# A nanobody against a DUF2007 domain

A methionine on a target helix sits in the middle of this site, surrounded by side chains from the nanobody's CDR1, CDR3 and framework. The target is a DUF2007 domain-containing protein from Verrucomicrobiota, and it also offers the binder an acidic C-terminal tail.

Target sequence: MITVAECANVDEALMIKSMLAGSGIEALVPDEFTAQNAPPYLFAGRGVRVQVNEDDAQNAREIIASLEIEES

Starting nanobody: QVQLVETGGGLVQAGGSLRLSCAASGNFSHKSIMGWYRQAPGKQRELVAAIMSNGAAYYADSVQGRFTISRDNAKNAVYLQMNSLTPEDTAVYFCNALRKKSRSGSDFALYWGQGTQVTVSS

Modelled complex:
Amino acid sequence: MITVAECANVDEALMIKSMLAGSGIEALVPDEFTAQNAPPYLFAGRGVRVQVNEDDAQNAREIIASLEIEES
Amino acid sequence: QVQLVETGGGLVQAGGSLRLSCAASGNFSHKSIMGWYRQAPGKQRELVAAIMSNGAAYYADSVQGRFTISRDNAKNAVYLQMNSLTPEDTAVYFCNALRKKSRSGSDFALYWGQGTQVTVSS
Repeated sequence: MITVAECANVDEALMIKSMLAGSGIEALVPDEFTAQNAPPYLFAGRGVRVQVNEDDAQNAREIIASLEIEES
Repeated sequence: QVQLVETGGGLVQAGGSLRLSCAASGNFSHKSIMGWYRQAPGKQRELVAAIMSNGAAYYADSVQGRFTISRDNAKNAVYLQMNSLTPEDTAVYFCNALRKKSRSGSDFALYWGQGTQVTVSS
């Protein structure tokens, strides 16, 4: 499993996971329940990870890169 | 800035239907992913459905077959058709949209609406 995104929060990670699933790529958010369900748990300053199989990593990165960047 | 406004919530009897609408103001394009989350009292917020620019959709298992997400790219709007509603669908429903802040791989911006209440009575 390769990390393809480190999101600021679980909501972003789940949106990324759903985008990859809609494109036929299985993705995991291994920290999903820790980040949601444990209020005393302080997230360690790392992003919430979105992971895919190594064979899907390049395609997943390309799909993530296709999102529109905020307009200036 | 960017604002998302939900409409269409309300009270409905079990077995009934509602259609939620979400309109984006500002310069959203069809290249964003848009979706719906919901939060029931005492529960964590959960992703309900999401739709990509090409129309491909994702649904949570709990709503698959009952809910349909669609979008109107010309209006920057997304819709959630909710059929066969049960009291377990009672929640505040939030529209959201995801974009990137920069070309870096993990610098995202997630925009939220204020939510619309859906109440399903028995």

Every structure and every change in binding described here is computed, and none has been confirmed by measurement. Numbering is sequential along each chain and follows no antibody scheme. Each step mutates the reference, meaning the best nanobody so far.

## The edges of the helix

With the reference as the baseline, A to P at position 57 leaves predicted affinity about level. This CDR2 alanine has no stable target contact, and proline only grazes target G22, so there seems little to gain or lose. Alanine stays.

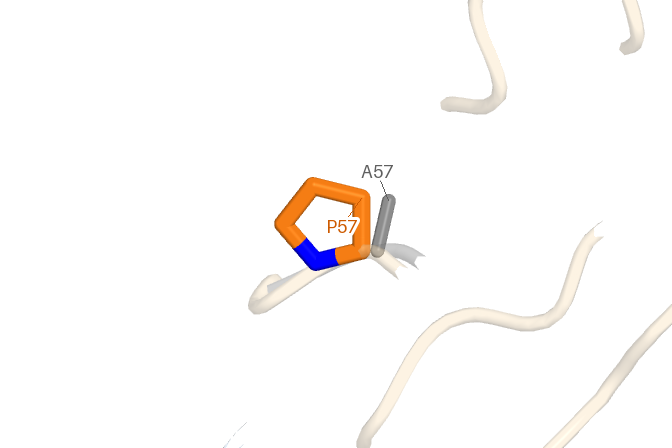
A to P at position 57, with no target residue near enough to draw; close-ups show old side chains in gray, new ones in orange and target residues in blue. Throughout, dashed lines are the polar contacts of just the one model drawn; a bond that most other predictions lack is treated as absent in the text.

Between the reference and a variant with A to Y at position 56 and L to D at position 110, the better predicted binder is the reference. Binder A56 brushes target G22, while binder L110 rests on target D11 and E12. The variant cannot be placed reliably. Aspartate beside two acids would plausibly be repelled, but the bulky tyrosine could also contribute.

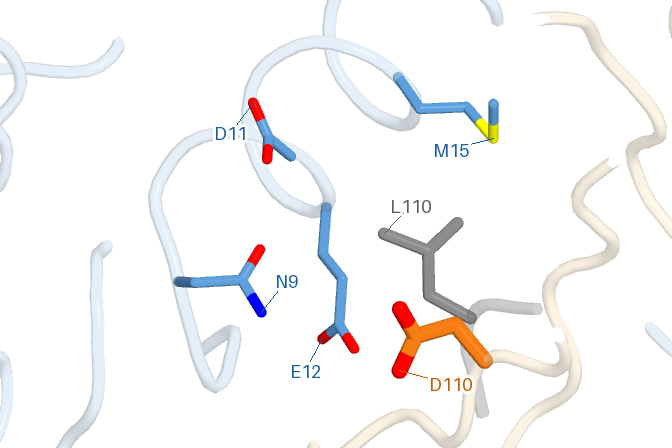
L to D at position 110, with target N9, D11, E12 and M15.

## Along the acidic tail

Evaluated together, S to N at position 32 and K to Q at position 100 help predicted binding. In CDR1, S32 has no lasting contact, whereas N32 hydrogen-bonds to target E68. In CDR3, Q100 keeps the lysine's packing on target L67 and I69 and its backbone pairing with E68 and E70, and adds hydrogen bonds to the backbone of A65 and L67. Binder R103 and G105 also gain bonds to the target backbone, at A65 and E6 respectively. The richer network probably explains the gain, though neither mutation can be credited alone. This variant becomes the reference.

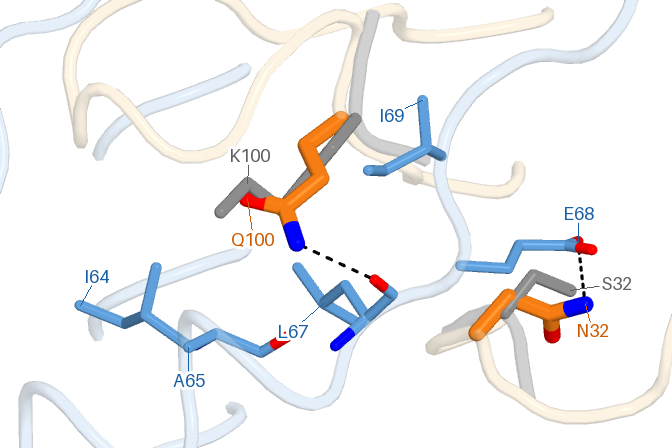
S to N at position 32 and K to Q at position 100, with target A65, L67, E68 and I69.

If R to Q at position 99 is introduced, binding is expected to weaken. The arginine lies against target E68 and E70 and forms a salt bridge with E68; glutamine leans on I69 instead. Binder S29 and K31 lose their hydrogen bonds to target E68, and a new salt bridge from binder R103 apparently fails to compensate. R99 stays.

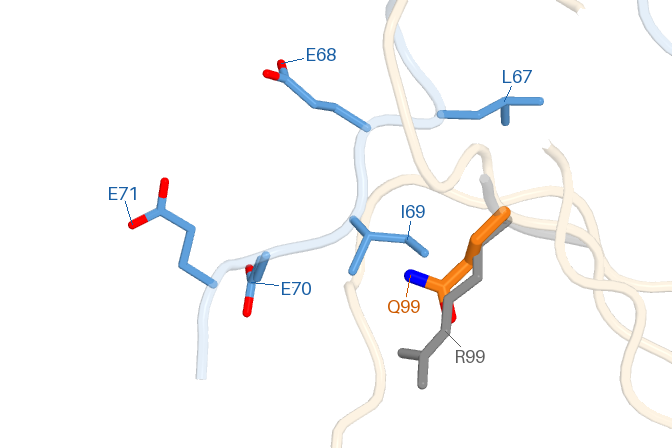
R to Q at position 99, with target L67 through E71.

Relative to the reference, K to R at position 101 keeps computed affinity near baseline. The lysine skims target I69 and E70, while arginine forms a salt bridge with E70, and binder Y58 loses contact with target A21. An ion pair on a presumably exposed tail may be worth little, and the mutation is not kept.

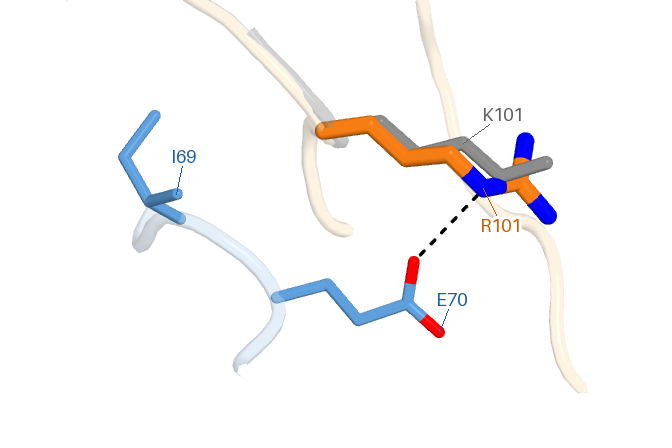
K to R at position 101, with target I69 and E70.

## CDR2 against the helix

Of the reference and the variant with M to Q at position 52, neither is predicted to bind better. Glutamine preserves the packing against target M19 and adds hydrogen bonds to its backbone and to target S23, while binder A56 comes away from target G22. The new bonds may only repay the cost of stripping water from the amide. Methionine remains.

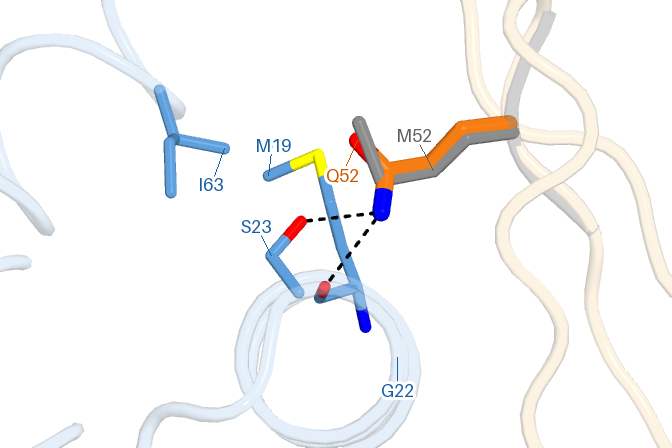
M to Q at position 52, with target M19, G22, S23 and I63.

The next step, Y to H at position 58, neither helps nor hurts modelled binding. Both rings lie on target S18 and A21. Histidine adds a hydrogen bond to S18, and binder L47 picks up target M15, but either ring seems to serve. The reference is unchanged.

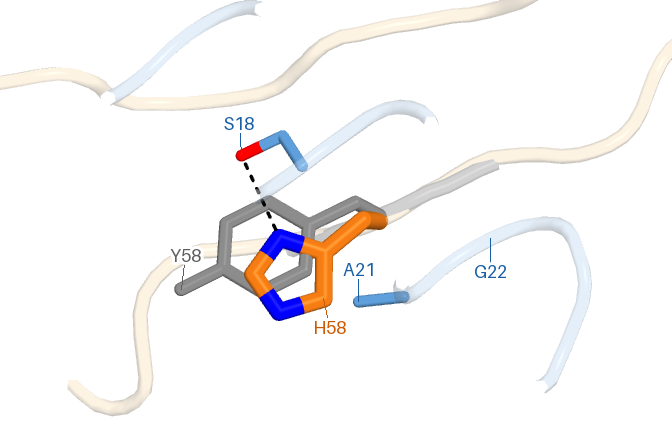
Y to H at position 58, with target S18, A21 and G22.

## CDR1 and CDR3 beside the tail

If R to D at position 103 is introduced, the prediction is essentially no change. Arginine bonds to the backbone of target A65 and rests on I69, whereas aspartate hardly reaches either. Tolerance of a charge reversal suggests that these contacts are peripheral. Arginine is retained.

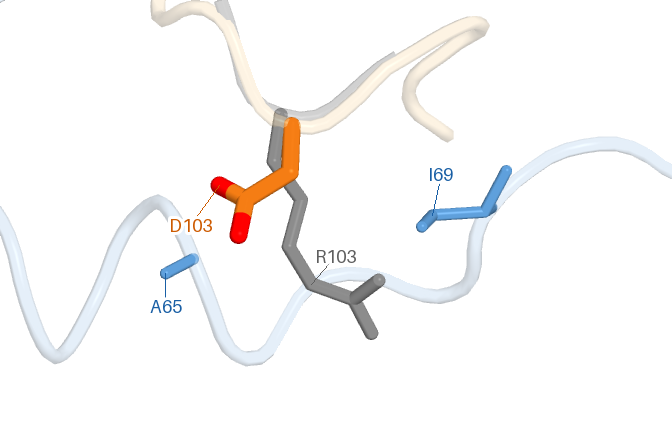
R to D at position 103, with target A65 and I69.

Against the reference, N to Y at position 32 with R to I at position 103 lowers predicted affinity sharply. Tyrosine gives up the hydrogen bond to target E68, and binder K31 stops packing there. Isoleucine contacts target A65 and I69 but cannot make the arginine's hydrogen bond. Since position 103 tolerates aspartate, suspicion falls on the tyrosine, though it is not tested alone. Both are dropped.

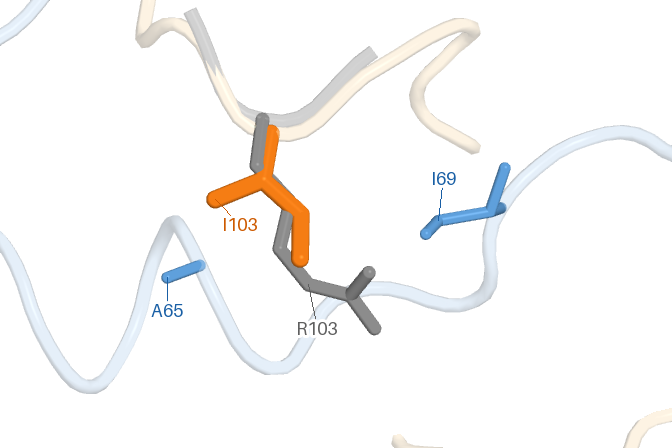
R to I at position 103, with target A65 and I69.

Between the reference and a variant with K to L at position 31 and K to R at position 101, the reference is by far the better predicted binder. Binder K31 lies against target E68 and pairs with its backbone, while binder K101 only skims the tail. The variant has no dependable pose, so contacts cannot explain the loss. R101 alone is neutral, which leaves either the leucine in this background or the combination. Neither is kept.

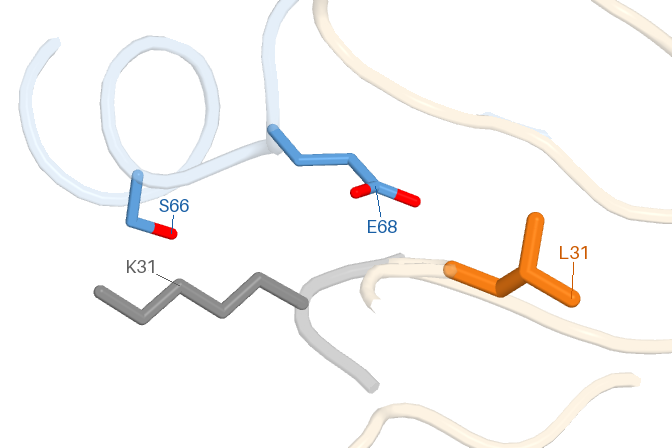
K to L at position 31, shown in overlay with target S66 and E68.

## The face of the helix

Evaluated alone, I to H at position 33 helps predicted binding. This CDR1 isoleucine sits on target M15, the central methionine, and on M19. Histidine keeps that packing and adds hydrogen bonds to both backbones and to target S18, while binder M52 gains contact with target I63. A flat ring with polar edges seems to suit a surface that mixes methionines with polar atoms. This is the new reference.

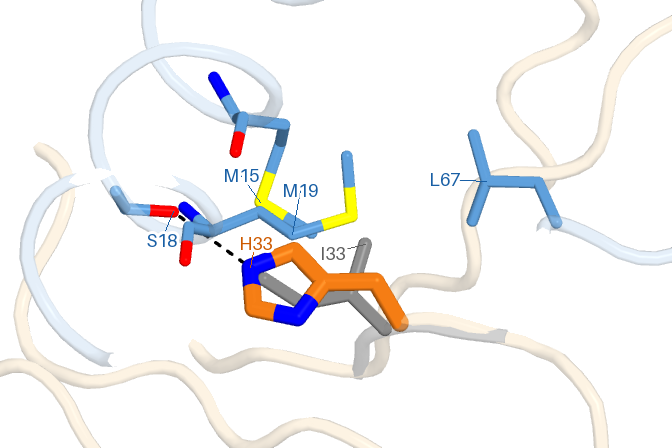
I to H at position 33, with target M15, S18, M19 and L67.

With L to V at position 110, the computed verdict is impairment. Leucine spans target D11 and E12, but the shorter valine reaches only E12. The lost coverage probably outweighs a new bond from binder Q100 to the backbone of target I64. Leucine stays.

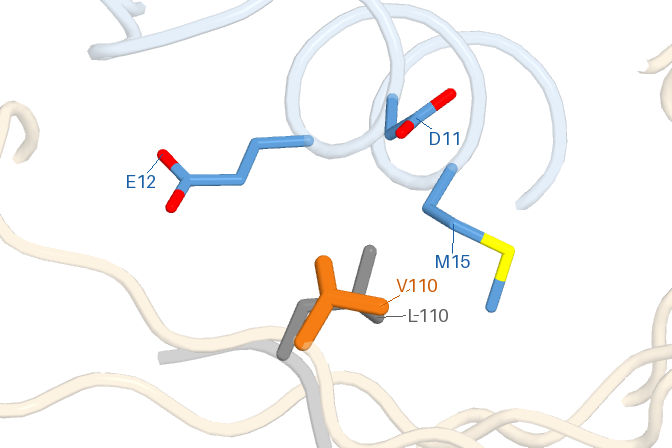
L to V at position 110, with target D11, E12 and M15.

## The tail and the rim of the site

Taking the reference as baseline, Q to R at position 100 with R to K at position 103 leaves predicted affinity much the same. R100 retains the backbone pairing with the tail and the bond to target A65, trading the bond to L67 for packing on A65. K103 keeps only its contact with target I69, and binder G105 loses its bond to target E6. The changes appear minor or offsetting, and neither is adopted.

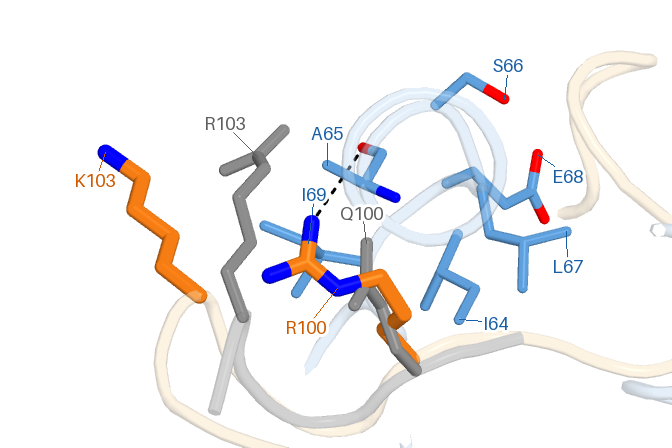
Q to R at position 100 and R to K at position 103, with target I64 through I69.

Comparing the reference with A to V at position 57 plus R to K at position 103, the prediction favors neither. Valine, like alanine, scarcely meets target G22. Lysine again holds target I69 without bonding to A65, which suggests that this bond is dispensable. The reference stands.

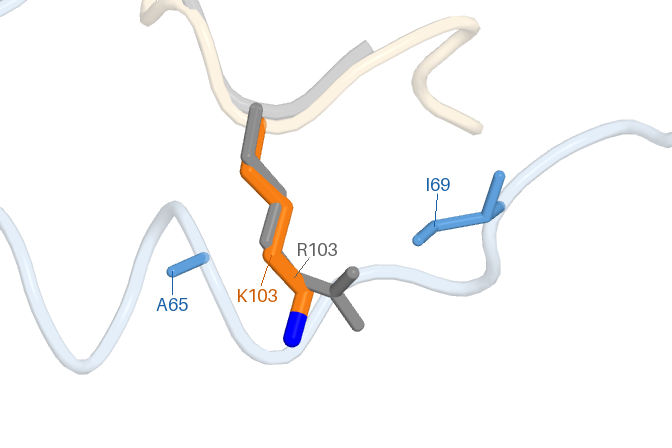
R to K at position 103, with target A65 and I69.

Evaluated by itself, K to L at position 31 helps predicted binding. Leucine gives up the lysine's packing and backbone bond at target E68, but neighboring binder H30 gains a bond to E68 through its own backbone. Binder N27 loses its bond to target E71. CDR1 may settle more favorably, though the contacts do not clearly explain the gain. Unlike the earlier L31 variant, this one has H33 and K101, so context appears to matter. It becomes the reference.

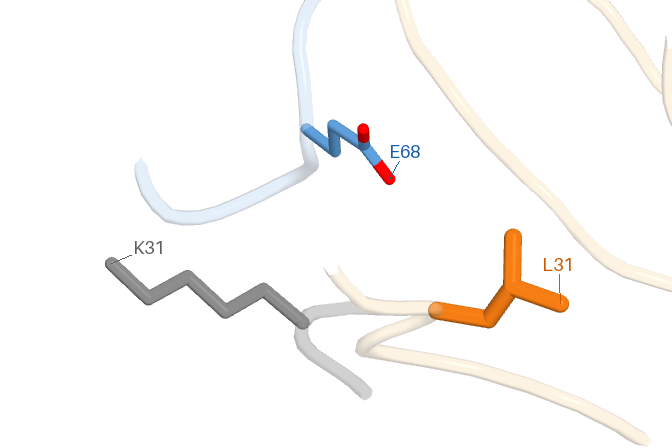
K to L at position 31, shown in overlay with target E68.

If R to S at position 99 is introduced, binding is expected to suffer badly. Serine has neither the reach nor the charge that arginine brings to target E68 and E70, and no reliable complex emerges. Together with the glutamine result, this points to a need for a long, positive side chain. Arginine remains.

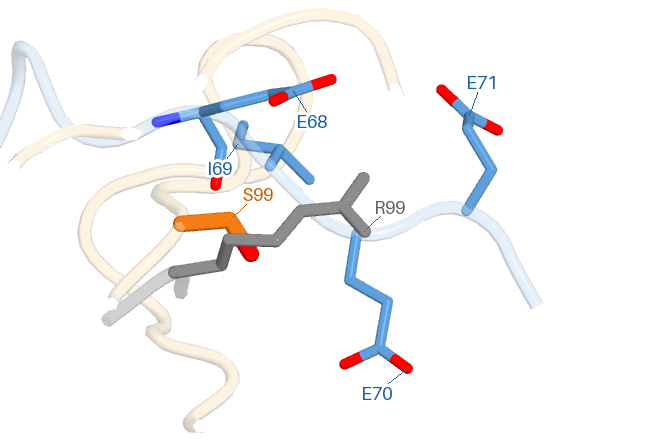
R to S at position 99, shown in overlay with target E68 through E71.

Relative to the reference, K to S at position 101 greatly lowers predicted affinity. Lysine only brushes target I69 and E70, and serine makes no stable contact, so the local change hardly accounts for the drop. The effect may be indirect: the backbones of binder S29 and H30 lose their bonds to target E68, and binder Q44 leaves target Q36. Losing a positive charge near the acidic tail may also matter. Lysine stays.

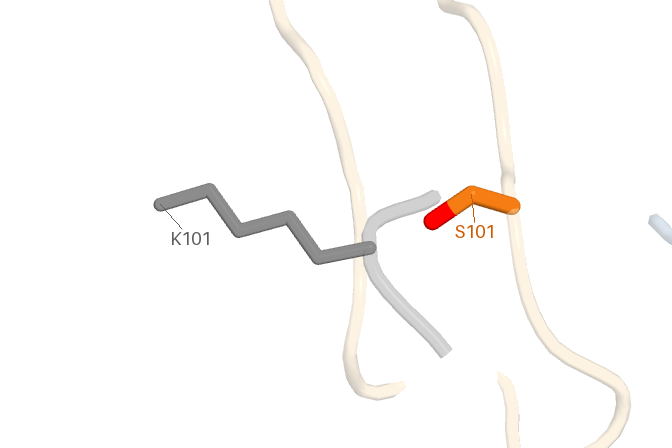
K to S at position 101, shown in overlay with no target residue near enough to draw.

Of the reference and the variant with A to T at position 50, neither is the better predicted binder. This CDR2 alanine hardly reaches target M15 and S18; threonine packs against both and hydrogen-bonds to S18. The added contacts bring no evident benefit, and alanine is kept.

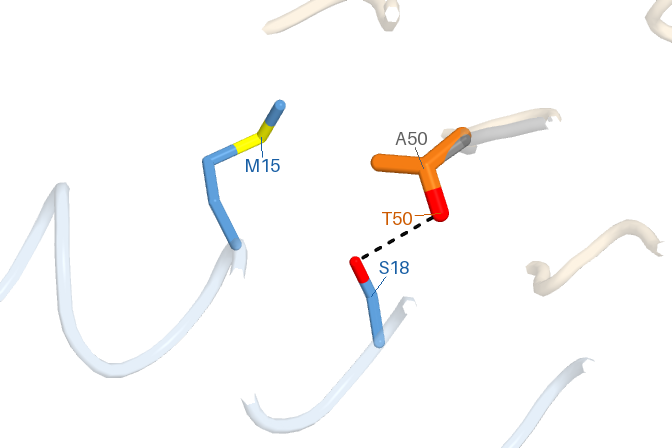
A to T at position 50, with target M15 and S18.

## The whole interface

The best design carries K to L at position 31, S to N at position 32, I to H at position 33 and K to Q at position 100. It is predicted to bind far better than the starting nanobody, with moderate confidence in the modelled interface.

Final nanobody: QVQLVETGGGLVQAGGSLRLSCAASGNFSHLNHMGWYRQAPGKQRELVAAIMSNGAAYYADSVQGRFTISRDNAKNAVYLQMNSLTPEDTAVYFCNALRQKSRSGSDFALYWGQGTQVTVSS

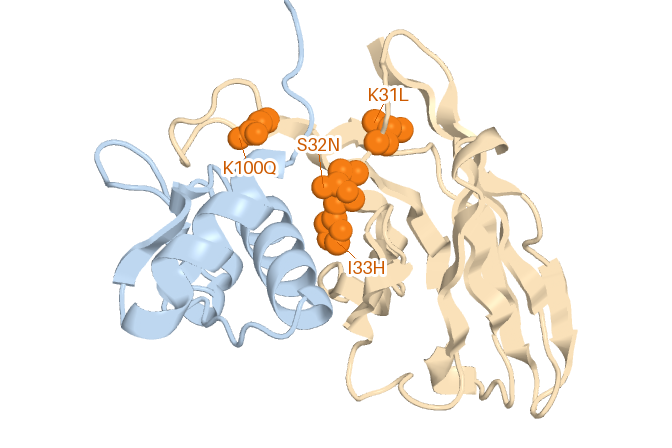
The final complex, with the target pale blue, the binder pale orange and side chains that differ from the start as orange spheres.

On the helix, the predictions favor packing combined with well-placed hydrogen bonds. Binder H33 supplies both at target M15, S18 and M19, and position 110 does best with leucine's reach across target D11 and E12. Binder L98 and F108 cover the hydrophobic patch around target I16 and L67, while framework Y37, R45 and W112 surround target D11, though no step tests these five.

Along the tail, the predictions favor arginine at binder position 99, a positive residue at 101, and a long hydrogen-bond donor such as glutamine at 100, whose backbone pairs with the target's. They also favor keeping binder N32, which bonds to target S66 in the final model, and L31 in the company of H33 and K101.

They argue against shortening or neutralizing positions 99 and 101 and against trimming 110. Less certainly, they disfavor an acid at 110 or a bulky ring at 32. Positions 57 and 103 look fairly permissive, and extra hydrogen bonds from 50, 52 or 58 bring no predicted gain.